User: A tryptophan stands out in the largely helical binding site of this target, a PBS lyase from Streptomycetaceae, possibly just one domain of it.

Target: MSTAAQDRADDRLRAVIRPLWTEPDPQPRRAIITRLHQQARDVHDVRVAQPALTVAILDPDVDVRRAAMAVTEERAASGADIRLALPAMALVAEHPDTEIRERVWGALIMSDSRHDDAIIALSDLAHRVSVGDPDPDIRHAASRIAARIARVKDQHSSVAANEI

Starting binder: ESFEEEFEEIVDDDDDDDEKLEKLFDLLFKLNIKFFDNDDDDDIDEEFLKFYKELLKEIYKLLNN

This is the structural model for those sequences.
């Protein structure tokens, strides 16, 4: 594996996404998300698309945040690995914008169960939102995630108890 | 030097917000490249995600100043 070729590819990636934190106009920032979504239709290229989507989830502009979460939810529905988005999703899971919260919990519902070890970290958040969110559909979705996490924990305890 | 030590140095430094953002994003991409370059997902555990969250939390703060 060529380290020099990898370094050049990494530098080009950084240059493409650098405007997400240097560009004051949200329209070019949103255009980056649209471009990455169209180019990364191969759902397995987590290294290229996911860091940019994760940063865009945290964007100060409502349209950029919404675009990033819409793409993340679509990726989850398509079976893509969204684990690197989970910490950013957690940071906005209680955001005042109901559309952002809906898409966070929707993405979690649709996320691949093979990655459920990573969502265990969201256990306290899921319980808090399942009780406290003002939107009953969001409370229900969070309750489903909390139950999903509890089942994964039970499976791990059963294996550790070693009945085999 | 660990990624956690590098993060703490960036946060504690006297740099302005734009310089901190540049360094934090560089750290974010180093993390991403290091842990996912081999397509092996065994390194994504609860401790990694907690650190990744703290890094993103600082980025979030600076982007929303």
């Amino acid at each position: 594996m060529s380290t020099a070729a990898q370094d050049r590819a990494d530098d080009r990636l950084r240059a493409v996404i650098r405007p997400l934190w240097t560009e004051p106009d949200p329209q070019p920032r949103r255009a980056i998300i649209t471009r990455l979504h169209q180019q990364a239709r191969d759902v397995h290229d987590v290294r290229v698309a996911q860091p940019a989507l994760t940063v865009a989830i945290l964007d100060p502009d409502v349209d950029v945040r919404r675009a990033a979460m819409a793409v993340t939810e679509e990726r989850a529905a398509s079976g893509a690995d969204i684990r690197l988005a989970l910490p950013a999703m957690a940071l906005v899971a209680e955001h005042p914008d109901t559309e952002i919260r809906e898409r966070v919990w929707g993405a979690l519902i649709m996320s691949d169960s093979r990655h459920d070890d990573a969502i265990i970290a969201l256990s306290d958040l899921a319980h808090r939102v399942s009780v406290g969110d003002p939107d009953p559909d969001i409370r229900h979705a969070a309750s489903r995630i909390a139950a999903r996490i509890a089942r994964v924990k039970d499976q791990h305890s059963s294996v550790a108890a070693n009945e085999i | 030097e660990s990624f956690e030590e590098e993060f703490e140095e960036i946060v504690d430094d006297d740099d302005d917000d734009d310089e901190k953002l540049e360094k934090l994003f560089d750290l974010l991409f180093k993390l991403n490249i290091k842990f996912f370059d081999n397509d092996d997902d065994d390194d994504i555990d609860e401790e990694f995600l907690k650190f990744y969250k703290e890094l993103l939390k600082e980025i979030y703060k600076l982007l929303n100043n």

How does the binder sit there?

Expert: Its second helix lies against that tryptophan, target W21, and nearby arginines, while its third covers target L58, L84, P87 and L91. All structures and outcomes here are computed, so they are plausible but untested by experiment.

User: With that binder as the baseline, what does F36W/F48V do?

Expert: It is predicted to diminish binding. Both binder phenylalanines rest on target L84. After the swaps, W36 keeps only target R47 and V48 has no steady partner, so uncovering that leucine may be the cost.

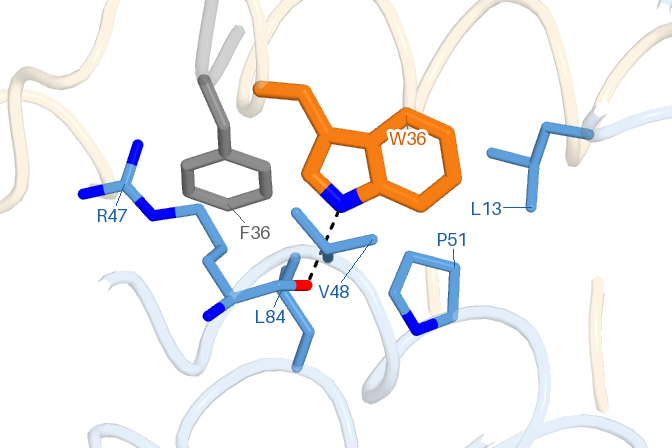
F36W near target R47 and L84, with the old side chain gray, the new one orange and target residues blue. Dashes in these pictures mark polar contacts in a single prediction; only those that persist from model to model count as bonds in the text.

User: What about L56Y/N64V?

Expert: This mutant ranks worse, and its placement is uncertain. Binder L56 sits among target T54, L58, P87 and A88, where tyrosine may be too bulky. Valine also lacks the amide with which binder N64 hydrogen-bonds to the target's L58 backbone. Either swap could be responsible.

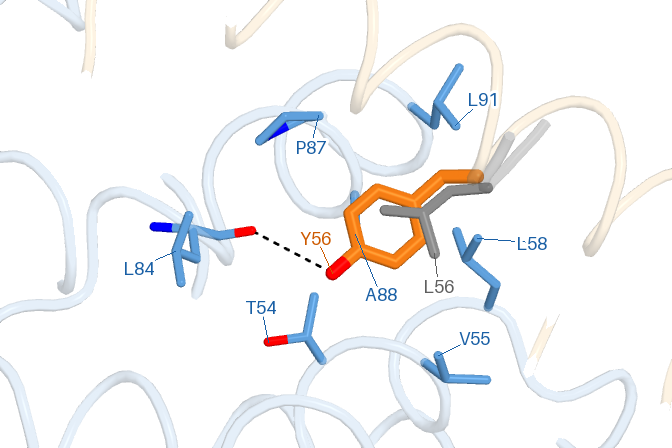
L56Y among target T54, L58, P87 and A88.

User: And D26Y/N64W?

Expert: The modelled interface deteriorates. Binder Y26 trades a salt bridge with target R14 for packing and a hydrogen bond to target D10. Binder W64 lies along target L58, D59 and P60 without the backbone hydrogen bond. The added aromatic surface apparently cannot repay those polar losses.

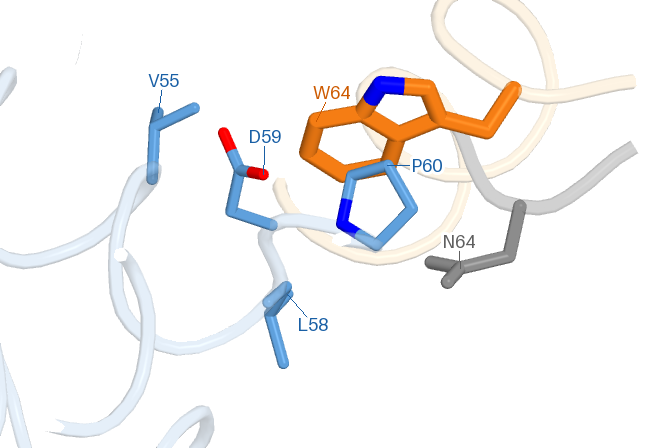
N64W beside target L58, D59 and P60.

User: How does K53Y/L56S fare?

Expert: It is predicted to boost binding and becomes the baseline. Binder Y53 offers a ring to target P87 and L91, the lysine's former partners, while S56 only grazes the target. Binder L28, Y60 and L63 gain contacts, so a smaller residue at 56 may let the helices settle, though the swaps' effects cannot be separated.

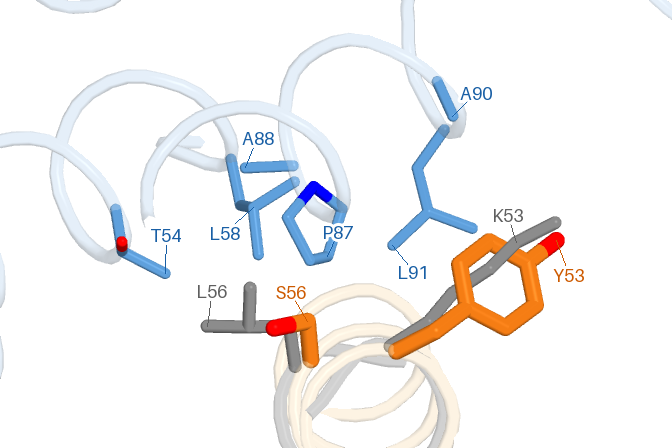
L56S and K53Y near target T54, L58, P87 and L91.

User: What happens with Y60F?

Expert: The ranking is essentially unchanged, so the baseline stays. The binder's ring still meets target L58 and L91 but loses V92, suggesting that neither this contact nor the hydroxyl matters much.

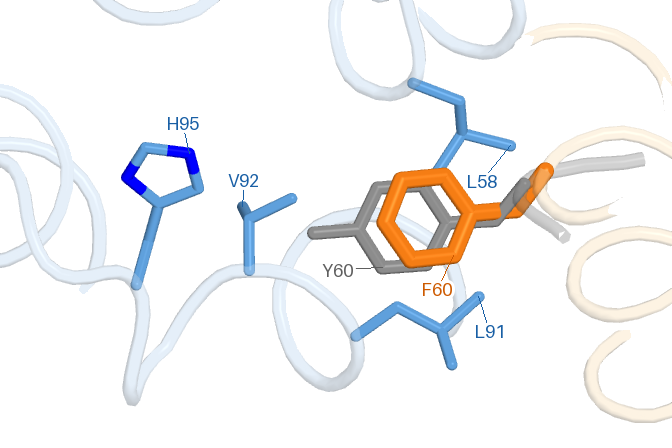
Y60F beside target L58, L91 and V92.

User: And L49V/Y52M?

Expert: Predicted binding holds level, and neither swap is kept. Binder V49 adds target A121 to P87 and A118, whereas M52 keeps target P87 but leaves L84. Binder E46 gains contacts around target D117 and binder Y60 loses some, so the changes may cancel.

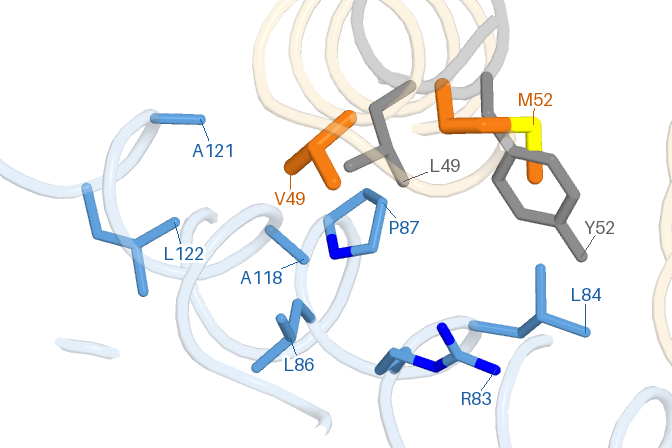
L49V and Y52M near target L84, P87, A118 and A121.

User: What does F29P/Y60F do?

Expert: It is predicted to bind far worse, with no reliable placement. Since Y60F alone is neutral, the proline is the likely cause. It removes the binder ring that lies on target D10, L13 and R14, and lacks the backbone NH needed within a helix.

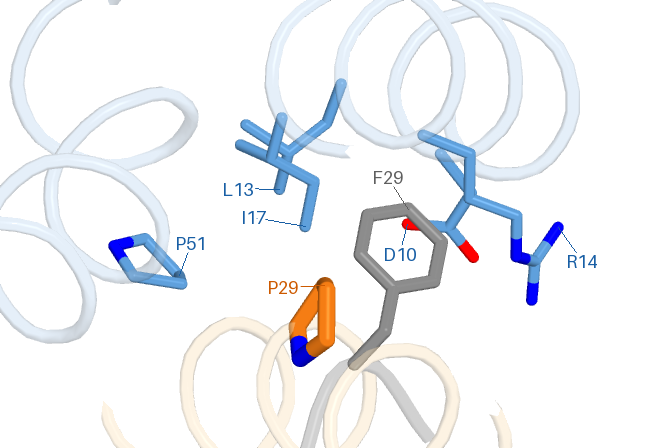
F29P near target D10, L13 and R14.

User: How about D41Y/L49I?

Expert: This mutant ranks about the same, leaving the baseline in place. Binder Y41, in a loop, retains a backbone hydrogen bond to target R83 and now leans on it too. Binder I49 reaches target A121 as valine does, so that position seems to accept various aliphatic side chains.

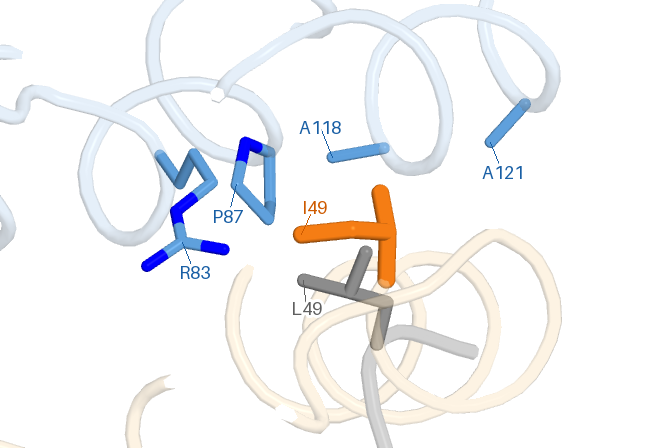
L49I among target P87, A118 and A121.

User: What comes of D45Q/Y60E?

Expert: The modelled interface improves, and both swaps join the baseline. Binder D45 has no steady partner, but the longer glutamine hydrogen-bonds to target R83. Binder E60 keeps target L58 while releasing L91 and V92. Elsewhere, binder N32 gains a hydrogen bond to the target's R47 backbone, and binder D37 loses its salt bridge to that arginine. Neither swap can take sole credit.

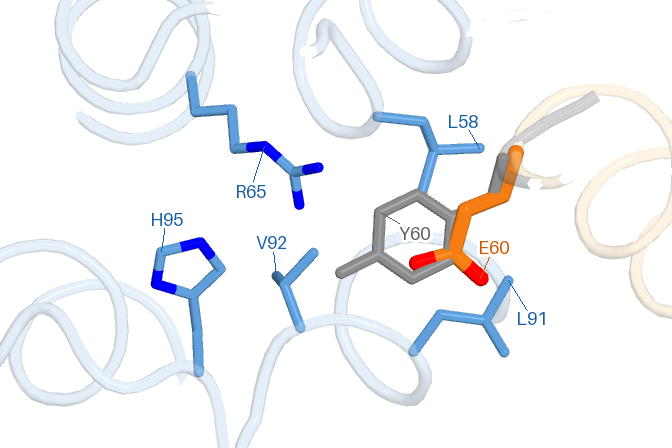
Y60E near target L58, R65, L91 and V92.

User: And E22V/N32Y?

Expert: Predicted binding diminishes sharply, and the model finds no dependable pose. Valine cannot reproduce binder E22's salt bridge with target R18. Binder N32 hydrogen-bonds to the target backbone at V46 and R47, a close approach that probably leaves little room for tyrosine.

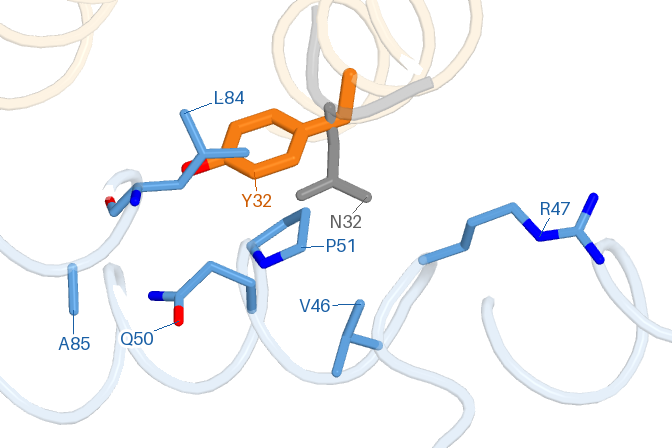
N32Y, laid onto the earlier design's pose, near target V46, R47, P51 and L84.

User: What about F25V?

Expert: It is predicted to bind better and is carried forward. Binder F25 touches target I17, W21, P51 and A52, while valine touches only W21, and binder F29 picks up target I17. Perhaps the larger ring crowds this spot, although the contacts alone do not explain the gain.

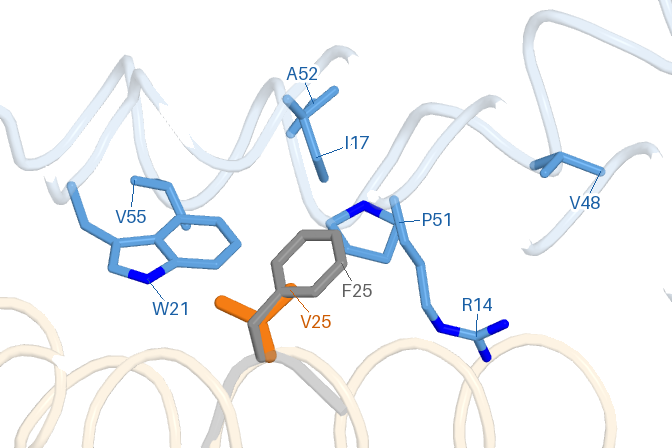
F25V among target I17, W21, P51 and A52.

User: How does D12N/D13S do?

Expert: It ranks level with the baseline, which stands. Neither binder position steadily contacts the target before or after, probably explaining why removing their charges matters little.

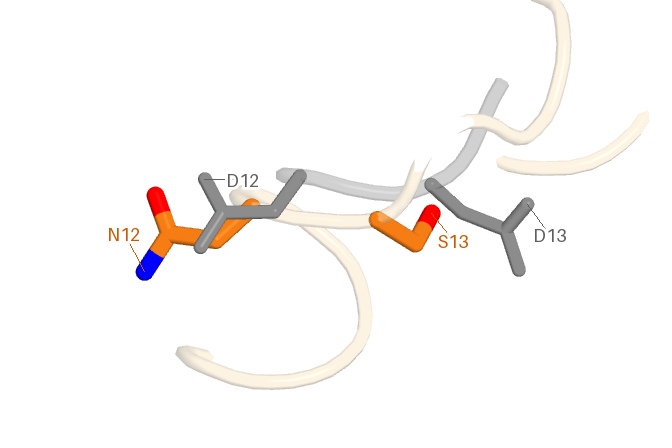
D12N and D13S, with no target residue close enough to draw.

User: And D26T/N32A?

Expert: The modelled interface deteriorates badly, leaving the binder's position unresolved. Threonine lacks the charge that pairs binder D26 with target R14, and alanine cannot replace binder N32's hydrogen bond to the target's R47 backbone. Either loss, or both, may be to blame.

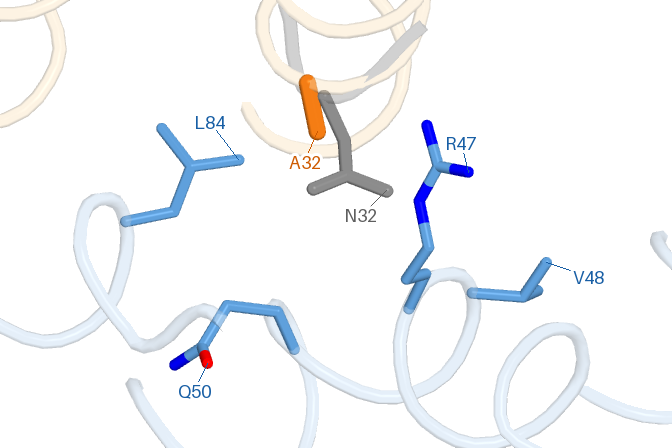
N32A, laid onto the earlier design's pose, near target R47 and L84.

User: What does D18Y do?

Expert: Predicted binding hardly moves, and the swap is dropped. Binder D18 rests on target T22, whereas tyrosine merely brushes target W21 and T22, seemingly too lightly for its ring to help.

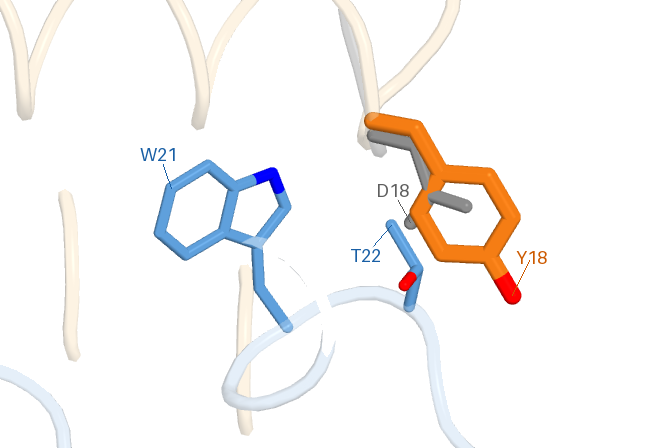
D18Y beside target W21 and T22.

User: How about F36L/N64L?

Expert: This mutant is predicted to bind worse, so the baseline holds. Binder L36 touches target V46 and R47 but gives up D81 and L84. Binder L64 keeps target P60 but cannot hydrogen-bond to the target's L58 backbone or R65. Both losses echo earlier swaps at these positions, though neither is isolated.

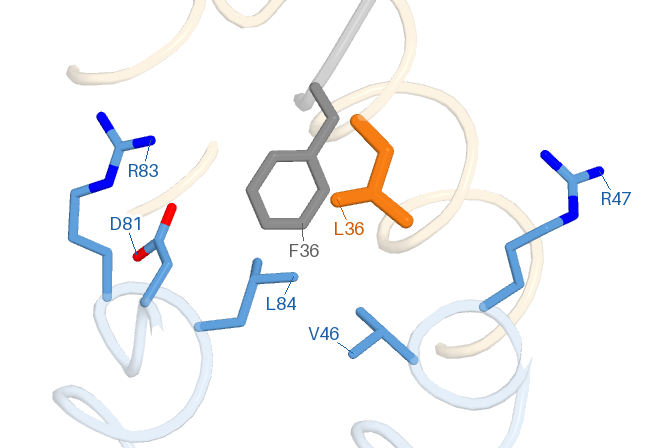
F36L near target V46, R47, D81 and L84.

User: And Y52I/L63Y?

Expert: It ranks far worse and has no trustworthy pose. Binder Y52 covers target L84 and P87, yet methionine is tolerated there alongside L49V. Isoleucine's branched shape may fit less well, or tyrosine may overfill binder L63's place among target W21, V55 and L58.

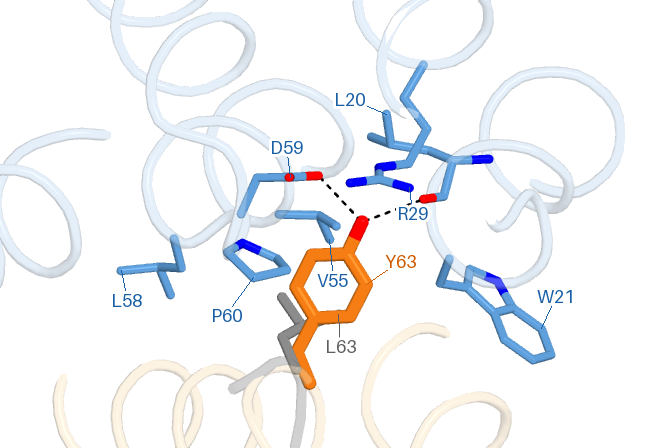
L63Y among target W21, V55 and L58.

User: Which design comes out best overall?

Expert: The one carrying F25V/D45Q/K53Y/L56S/Y60E. It is predicted to bind far better than the start, with a confidently modelled interface in which binder E60 also forms a salt bridge with target R65.

Final binder: ESFEEEFEEIVDDDDDDDEKLEKLVDLLFKLNIKFFDNDDDDDIQEEFLKFYYELSKEIEKLLNN

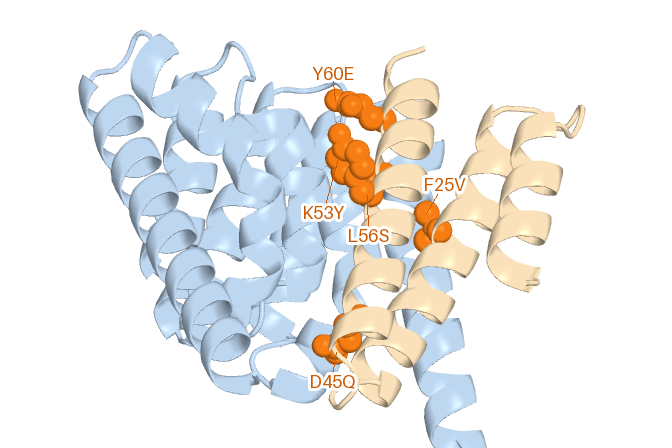
The final complex, with the target pale blue, the binder pale orange and side chains that differ from the start as orange spheres.

User: So what does this target want from a binder?

Expert: The predictions favor a hydrophobic face bordered by polar anchors, though paired swaps leave many individual roles inferred. On the binder, that means F29 against target L13 and I17, F36 on target L84, Y53 over target P87 and L91, and L63 by target W21. Small side chains suit binder positions 25 and 56, and aliphatic ones suit 49.

Around that face, they favor binder acids at 22, 26 and 60, facing target R18, R14 and R65, and glutamine at 45 for target R83. Binder N32 and N64 supply compact amides that hydrogen-bond to the target backbone, and every mutant replacing either ranks worse.

The changes to avoid are proline at binder position 29, hydrophobic replacements for those amides, loss of the acids at 22 and 26, and probably bulky rings at 25, 56 and 63.